# Mutating a nanobody against a dual specificity protein phosphatase

The target is a dual specificity protein phosphatase from Percomorphaceae fishes, possibly a single domain of the full protein.

Target sequence: MSRSNWQQDRVAIKELQLILDSCKLGLTPVDEVWPNLYIGNVAVAQNRKTLHKLGITHVLNAAHSKQGSIGDQGFYGNACIYLGIPAEDSESFDLSQYFKAAVDFIHKALKSKDGKVLVHCIMGVSRSATLVLAYLMMRHRLSLRDSLRHVTQNRAIYPNQHFLSLLLKLDEQLTLRRRLCPLL

Starting nanobody: EVQLVESGGGVVQPGRSLRLSCAASGFTIRGSSMHWVRQAPGKGLEWIGNILFRGFTFYNPSLKSLVTISRDDSTNTLYLQMNSLRAEDTAIYYCARTPSLDSPGDPGYFDSWGKGTLVTVSS

Folding the sequences together gives this model.
């Protein structure tokens, strides 16, 4: 975060946190937040019966090899296609370096026949939520605010403050890019 | 700097209730996962539970009926309410923080701890 913009970012982050705080849902193990796209906790991701019942075909683990998360392709075998992202839910982790890879994985999963994707971390509220928000912004052209409003209608999420700032930067970049396209 | 200061410990009779406090400074507790952990004499650490964003709480199943975790965001203070205390509840009680909103209750993930407050349950 640039020092020249930190006051504007703090105000914007507080406004986003008000949207997050307005959610009245309880915290549940797994929720469908977009057609065939789920956010869930690590317990659901490790429960093969639940994944089979939901019809999950793709698993994106945003806490790969972190905090006791044991998922890998070998764990899922032929049941699910797996992508592990070794993200930390911390003020120092640049999750934006993984936005493209995560968004491409989700998009490919949702375009496949009968594809359903679970995006998870430990509790399913910060790392996984951030990647899903990035997906909605990048592939469905939603603003950050609209993405938050849509997801919070379906799941109680709370990306950390640093991840919200990364999403604000993404939102600014996408807004600028979309303005510049008409100028060509 | 991050500081956590527990208070409210002391000697209490069996069957009574006790409320512990943890005053936090150097950060906003609603932006972190806050935990209570205890250590009985000669025993290992035992996780009691946590409180997350919007006040969601999770408890050690063995203690779930005995404890309630809450917080007051306006005073930046974490609380542990304990009911029907027994001799085996004698322990040093610690509050702890992970800066992650998406963290487990494993003590190896705490980045900040209080000094602890001793609770002695004796008749």
């Amino acid at each position: 975060m640039s020092r020249s913009n930190w006051q504007q970012d703090r105000v914007a982050i507080k406004e986003l946190q008000l949207i997050l705080d307005s959610c009245k849902l309880g915290l549940t193990p797994v929720d469908e937040v977009w057609p065939n796209l789920y956010i869930g906790n690590v317990a659901v991701a490790q429960n093969r019966k639940t994944l089979h019942k939901l019809g999950i075909t793709h698993v994106l683990n945003a806490a790969h090899s972190k905090q006791g998360s044991i998922g890998d392709q070998g764990f899922y075998g032929n049941a699910c296609i797996y992508l592990g992202i070794p993200a930390e839910d911390s003020e120092s982790f640049d999750l934006s370096q993984y936005f493209k890879a995560a968004v491409d994985f989700i998009h490919k999963a949702l375009k496949s026949k009968d594809g359903k994707v679970l995006v998870h971390c430990i509790m399913g509220v910060s790392r996984s939520a951030t990647l899903v928000l990035a997906y909605l912004m990048m592939r469905h052209r939603l603003s950050l605010r609209d993405s938050l409003r849509h997801v919070t209608q379906n799941r109680a999420i709370y990306p950390n403050q640093h991840f919200l700032s990364l999403l604000l930067k993404l939102d600014e970049q996408l807004t600028l890019r979309r303005r510049l396209c008409p100028l060509l | 700097e991050v500081q956590l200061v527990e208070s409210g410990g002391g000697v209490v009779q069996p069957g009574r209730s006790l409320r512990l406090s943890c005053a936090a400074s150097g950060f906003t507790i609603r932006g972190s996962s806050m935990h209570w952990v205890r250590q009985a004499p000669g025993k290992g650490l035992e996780w009691i539970g946590n409180i997350l964003f919007r006040g969601f709480t999770f408890y050690n199943p063995s203690l779930k009926s005995l404890v309630t975790i809450s917080r007051d965001d306006s005073t930046n203070t974490l609380y542990l309410q304990m009911n029907s205390l027994r001799a085996e509840d004698t322990a040093i009680y610690y509050c702890a923080r992970t800066p992650s909103l998406d963290s487990p209750g494993d003590p190896g993930y705490f980045d900040s701890w209080g000094k602890g407050t001793l609770v002695t349950v004796s008749s």

The site consists mostly of target loops. Leu27, Met123, Val125, Ala156, Ile157 and Tyr158 offer hydrophobic surface, while Asp21, Asp89 and Arg127 supply charge. Numbering is sequential along each chain and follows no antibody scheme.

All structures and binding effects here are model predictions, and experiments could show something different. Every mutation is in one of the nanobody's binding loops, CDR1 to CDR3. Each mutant is built on and compared with the reference, the best design so far, which is initially the starting nanobody.

## Phenylalanine 56 to asparagine

Phe56 in CDR2 lies against target Gly26, Leu27 and Ala156. Replacing it with asparagine is computed to be strongly unfavorable, and no reliable binding pose emerges. A small polar amide is probably a poor substitute for a ring on this nonpolar patch.

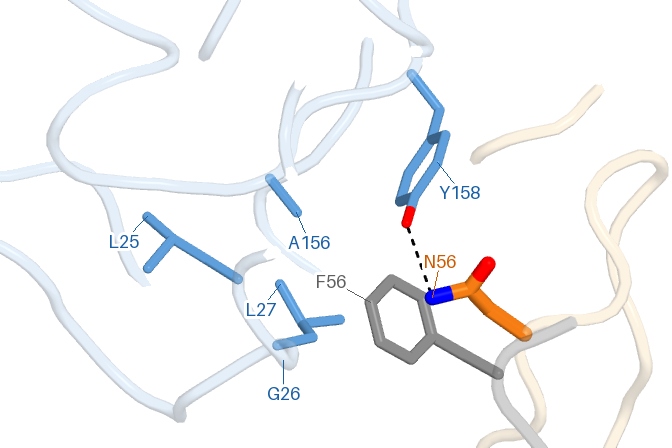
Phenylalanine 56 to asparagine, with the old side chain gray, the new one orange, and target residues including Gly26, Leu27 and Ala156 blue. Here and below, any dashes link polar atoms that lie close in one sampled model; the text counts only contacts that most of the models share.

## Phenylalanine 58 to leucine and tyrosine 109 to leucine

Phe58 in CDR2 covers target Leu27 and Met123, while Tyr109 in CDR3 rests on target Gln67 and hydrogen bonds to its backbone. The double leucine mutant is computed to be highly unfavorable. Its placement is uncertain, and the loss of either ring or of the hydroxyl could be responsible.

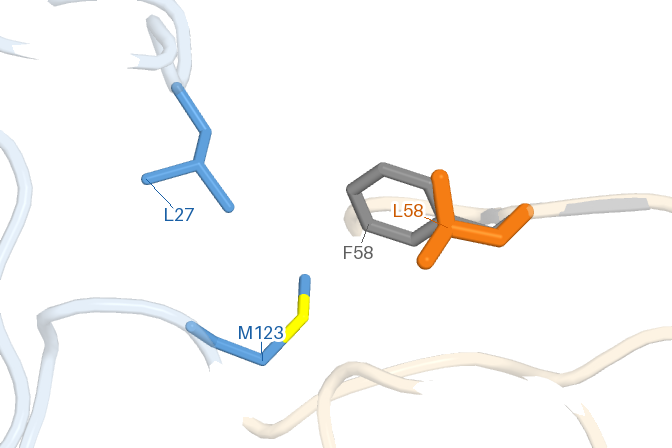
Phenylalanine 58 to leucine, overlaid on the reference pose beside target Leu27 and Met123.

## Glycine 31 to tyrosine

Gly31 in CDR1 has no lasting contact with the target. Tyrosine here is computed to be favorable, and this mutant becomes the reference. The new ring meets target Gln17 and Tyr158, although nanobody Phe53 loses contact with target Ile157. The gain likely comes from burying surface that glycine cannot reach.

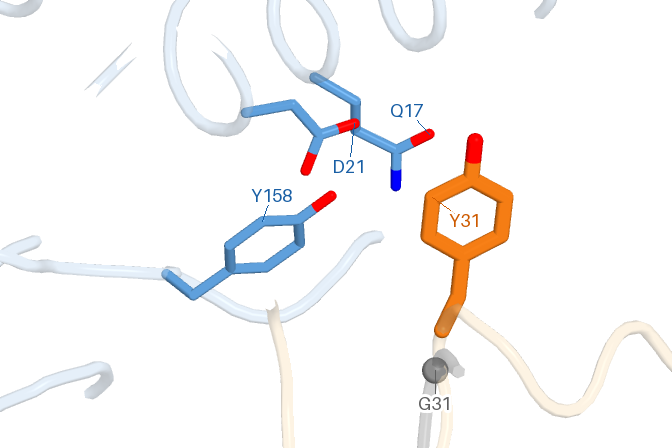
Glycine 31 to tyrosine, near target Gln17, Asp21 and Tyr158.

## Phenylalanine 56 to glutamate

A carboxylate replaces the ring that sits on target Gly26, Leu27 and Ala156. The computed effect is strongly unfavorable, leaving no dependable pose. As with asparagine, lost nonpolar packing is the likely cause, and burying a charge may add to the cost.

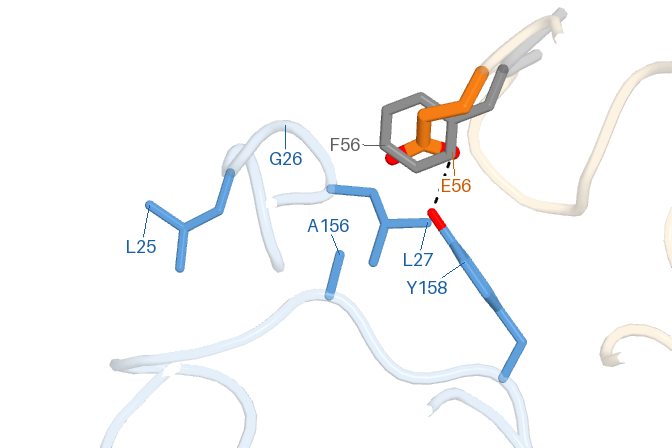
Phenylalanine 56 to glutamate, beside target Gly26, Leu27 and Ala156.

## Arginine 54 to histidine and aspartate 102 to tyrosine

Arg54 in CDR2 hydrogen bonds to the backbone of target Cys23 and Leu25. Asp102 in CDR3 forms a salt bridge with target Arg127 and hydrogen bonds to the backbone of target Ile122 and Met123, despite the nearby negative charge of target Asp89.

Together the mutations are computed to be very unfavorable, and the nanobody cannot be placed reliably. Aspartate may mimic phosphate in the target's phosphate-binding loop, which bulky, neutral tyrosine would do poorly. Histidine may also be too short to keep arginine's bonds.

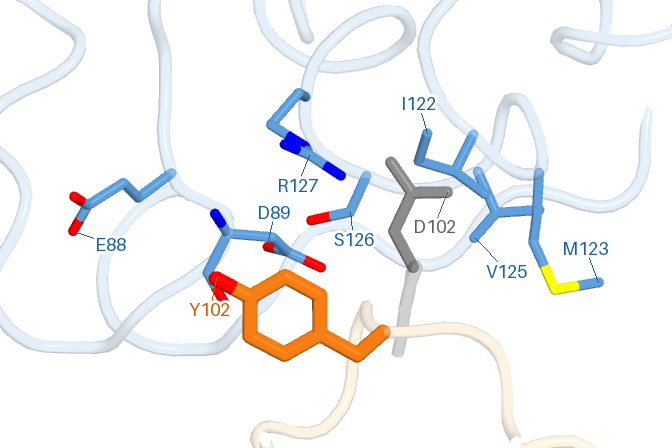
Aspartate 102 to tyrosine, overlaid on the reference pose with target Asp89, Ile122, Met123 and Arg127.

## Leucine 52 to phenylalanine and phenylalanine 58 to tyrosine

In CDR2, Leu52 only grazes target Met123, while Phe58 contacts both target Leu27 and Met123. This pair is computed to be unfavorable. Phe52 now reaches both target residues, but Tyr58 keeps only Met123. The rings may compete for one small patch, or the added hydroxyl may suit it poorly.

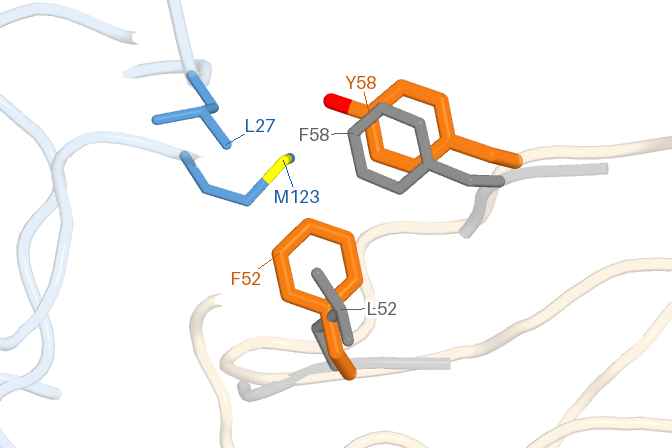
Leucine 52 to phenylalanine and phenylalanine 58 to tyrosine, with target Leu27 and Met123.

## Leucine 52 to isoleucine

Leu52, in light contact with target Met123, gives way to its isomer. The change is computed to be about neutral, so the reference keeps leucine. Ile52 brushes target Leu27 and Met123. Nanobody Phe53, Pro99 and Pro104 gain contacts with target Ile157, Glu91 and Met123, respectively, while nanobody Asp102 stops packing against Met123. These shifts bring no clear net benefit.

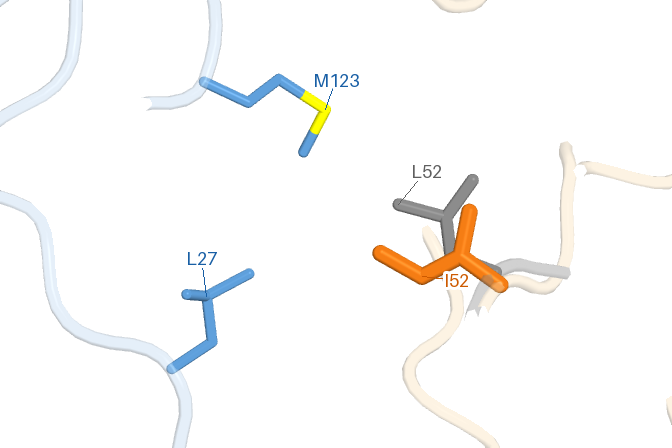
Leucine 52 to isoleucine, next to target Leu27 and Met123.

## Arginine 54 to isoleucine and aspartate 102 to phenylalanine

Hydrophobic residues replace Arg54, which bonds to target Cys23 and Leu25, and Asp102, which pairs with target Arg127. The result is computed to be strongly unfavorable, with no trustworthy pose. Neither new side chain can form hydrogen bonds or a salt bridge, so either could plausibly explain the loss.

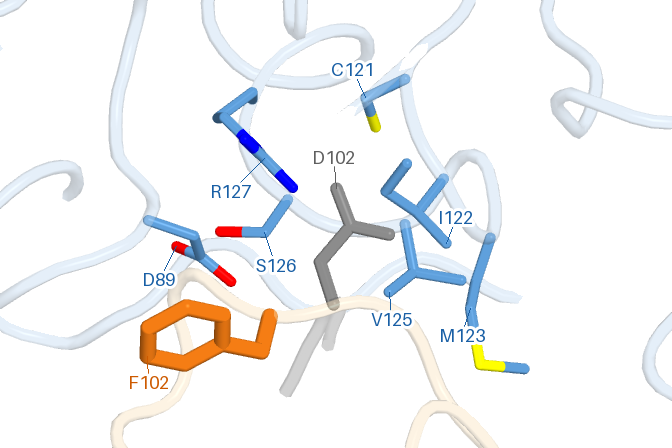
Aspartate 102 to phenylalanine, overlaid on the reference pose among target Cys121, Ile122, Met123 and Arg127.

## Phenylalanine 56 to tryptophan and serine 100 to asparagine

Phe56 contacts target Gly26, Leu27 and Ala156, and Ser100 in CDR3 hydrogen bonds to target Asp89. Enlarging both is computed to be highly unfavorable, and the binding geometry is unresolved. Tryptophan may be too large for its patch, or asparagine may crowd target Asp89.

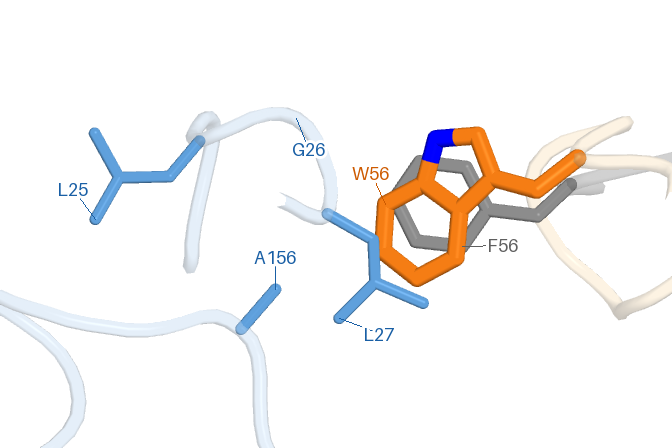
Phenylalanine 56 to tryptophan, with target Leu25, Gly26, Leu27 and Ala156.

## Phenylalanine 58 to valine and aspartate 102 to serine

This mutant shrinks Phe58, which lies on target Leu27 and Met123, and Asp102, the partner of target Arg127. It is computed to be very unfavorable and yields no convincing pose. Valine offers less nonpolar surface and serine lacks the charge, so both regions may suffer.

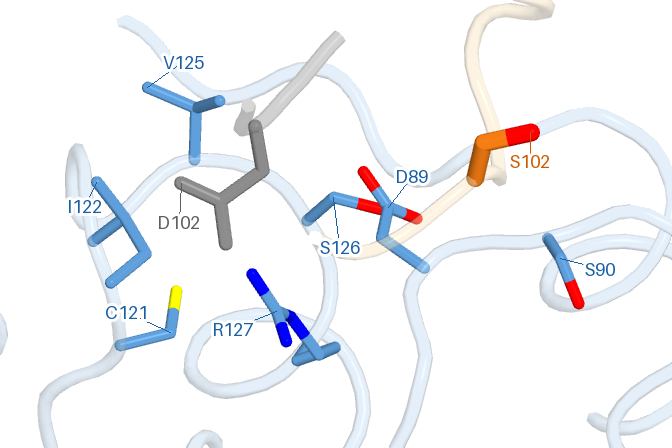
Aspartate 102 to serine, overlaid on the reference pose near target Cys121, Ile122 and Arg127.

## Phenylalanine 53 to isoleucine and arginine 54 to glutamate

Phe53 in CDR2 nestles against target Val125, Ala156 and Tyr158, while Arg54 bonds to the backbone of target Cys23 and Leu25. Changing these neighbors is computed to be strongly unfavorable, with no reliable placement. Glutamate cannot donate hydrogen bonds to backbone carbonyls, and isoleucine lacks a flat aromatic face. Either may contribute.

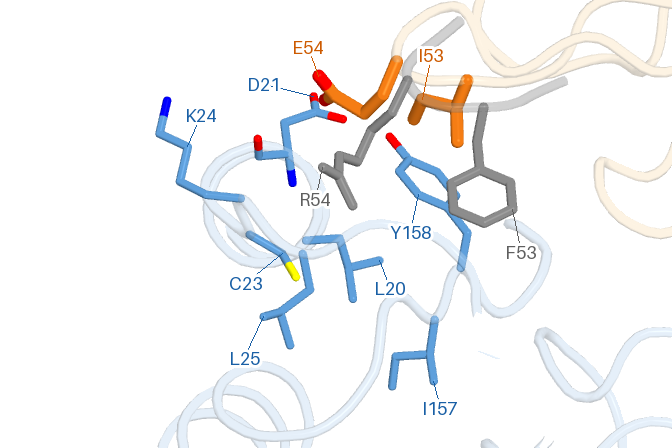
Phenylalanine 53 to isoleucine and arginine 54 to glutamate, overlaid on the reference pose with target Cys23, Leu25 and Tyr158.

## Leucine 52 to tryptophan and aspartate 102 to valine

Leu52 skims target Met123, and Asp102 engages target Ile122, Met123 and Arg127. The combination is computed to be highly unfavorable, leaving the pose uncertain. Valine cannot reproduce aspartate's polar interactions, although crowding by tryptophan could also matter.

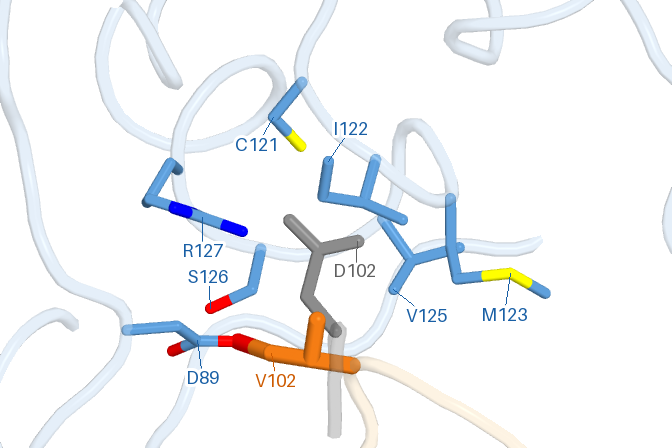
Aspartate 102 to valine, among target Cys121, Ile122, Met123 and Arg127.

## Leucine 101 to isoleucine

Leu101 in CDR3 touches target Tyr158, and its backbone hydrogen bonds to target Asp89. Isoleucine is computed to make little difference and is not carried forward. Both interactions persist, though nanobody Asp102 loses contact with target Val125. A similarly sized hydrophobic residue apparently serves equally well.

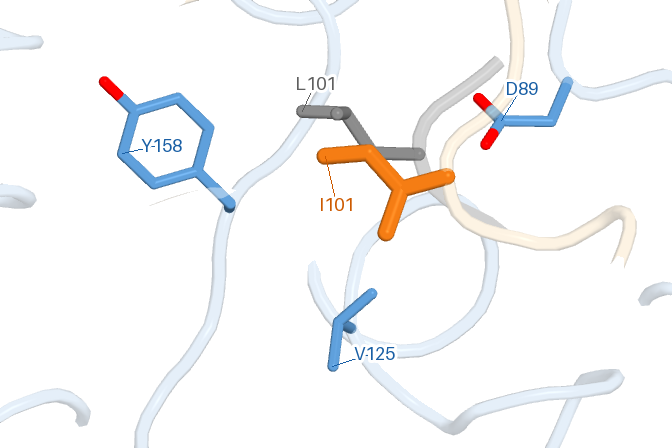
Leucine 101 to isoleucine, beside target Asp89, Val125 and Tyr158.

## Serine 100 to valine and aspartate 102 to glutamine

Ser100 hydrogen bonds to target Asp89, and Asp102 pairs with target Arg127. Replacing both is computed to be strongly unfavorable, and no dependable pose results. Valine removes the hydroxyl, while glutamine is polar but longer than aspartate and uncharged. Polarity alone may be insufficient at 102, but this pair cannot establish that.

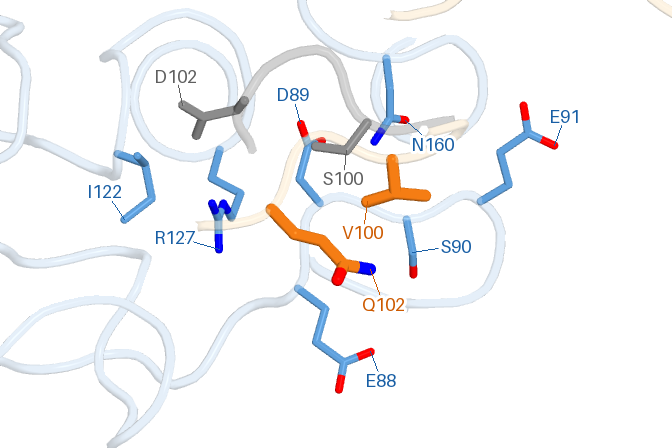
Serine 100 to valine and aspartate 102 to glutamine, overlaid on the reference pose with target Asp89, Ile122 and Arg127.

## Phenylalanine 53 to valine

Here only Phe53 changes, removing the ring that contacts target Val125, Ala156 and Tyr158. Valine is computed to be very unfavorable, with no well-defined placement. Hydrophobic character alone seems inadequate, and the position probably needs the reach and breadth of the ring.

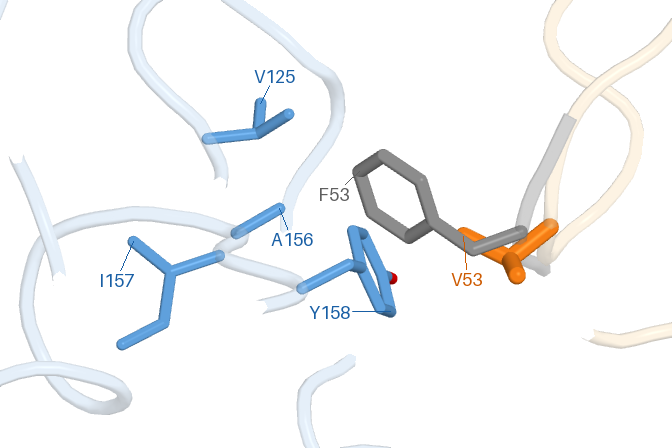
Phenylalanine 53 to valine, with target Val125, Ala156, Ile157 and Tyr158.

## Serine 100 to glycine and leucine 101 to proline

Ser100 bonds to target Asp89 through its side chain, and Leu101 does so through its backbone while touching target Tyr158. The pair is computed to be favorable, and both mutations join Tyr31 in the reference.

Gly100 makes a backbone-to-backbone hydrogen bond with target Asp89. Pro101, lacking an amide hydrogen, gives up leucine's bond but contacts target Ser126, Tyr158 and Asn160. Nanobody Pro99 gains target Ser90, while nanobody Asp102 loses packing against target Met123 and Val125. Flexible glycine and rigid proline may together shape a better-fitting turn, though neither can be credited separately.

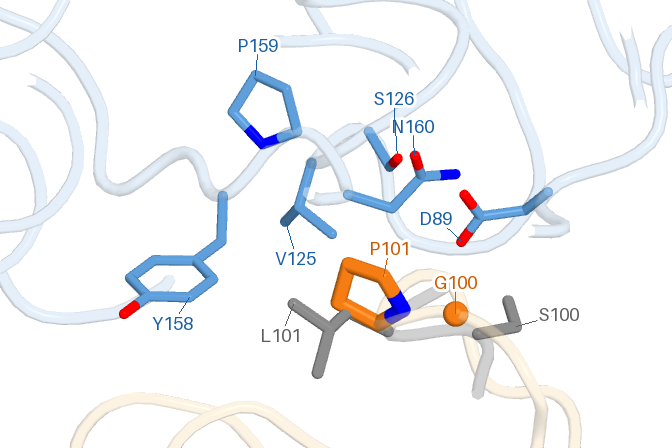
Serine 100 to glycine and leucine 101 to proline, near target Asp89, Ser126, Tyr158 and Asn160.

## Proline 101 to leucine and aspartate 106 to serine

Pro101 sits against target Ser126, Tyr158 and Asn160, while Asp106, also in CDR3, has only marginal contact with target Gln67. This mutant is computed to be strongly unfavorable, so the reference stands.

Leu101 recovers its backbone bond to target Asp89 but keeps only Tyr158 of proline's partners. Ser106 makes no lasting contact, and nanobody Asp102 regains packing with target Met123. These contacts do not readily explain so large a loss. Leucine, tolerated beside Ser100, may leave the loop too loose beside Gly100, or Asp106 may support the loop's shape.

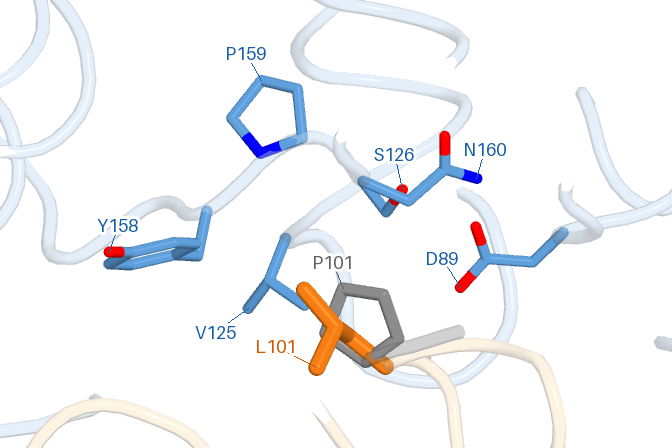
Proline 101 to leucine, near target Asp89, Ser126, Tyr158 and Asn160.

## The resulting design

The best design carries glycine 31 to tyrosine, serine 100 to glycine and leucine 101 to proline. It is computed to be far more favorable than the start, with moderate confidence in the predicted interface.

Final sequence: EVQLVESGGGVVQPGRSLRLSCAASGFTIRYSSMHWVRQAPGKGLEWIGNILFRGFTFYNPSLKSLVTISRDDSTNTLYLQMNSLRAEDTAIYYCARTPGPDSPGDPGYFDSWGKGTLVTVSS

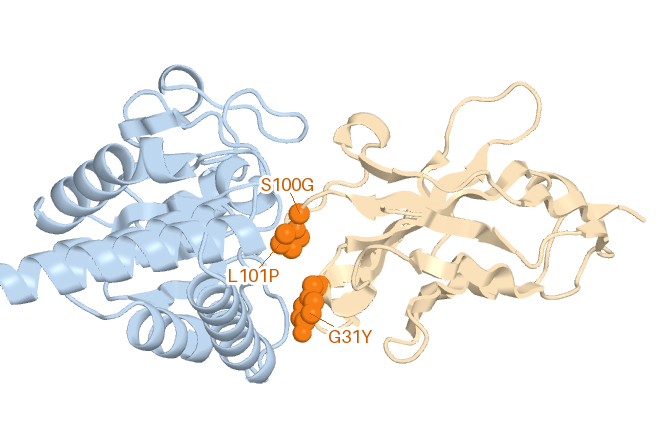
The whole final complex, with the target pale blue, the nanobody pale orange, and side chains that differ from the start as orange spheres.

## What this target wants from a binder

The predictions favor phenylalanines at nanobody positions 53, 56 and 58, covering the hydrophobic surface around target Leu27, Met123, Val125 and Ala156. Single mutations argue against shrinking 53 to valine or making 56 polar, while the evidence for 58 comes only from pairs. Tyrosine at 31 extends coverage to target Gln17 and Tyr158. Position 52 accepts leucine or isoleucine, whereas aromatic residues there appear only in unfavorable pairs.

In CDR3, the predictions favor Gly100 with Pro101, followed by an aspartate at 102 facing target Arg127. They also support keeping nanobody Arg54 as a donor to the backbone of target Cys23 and Leu25. Every mutant lacking Asp102 or Arg54 is computed to be strongly unfavorable, although neither is ever changed alone. On this evidence, a design should preserve those charges and the CDR2 rings, and avoid trading polar anchors for hydrophobic bulk.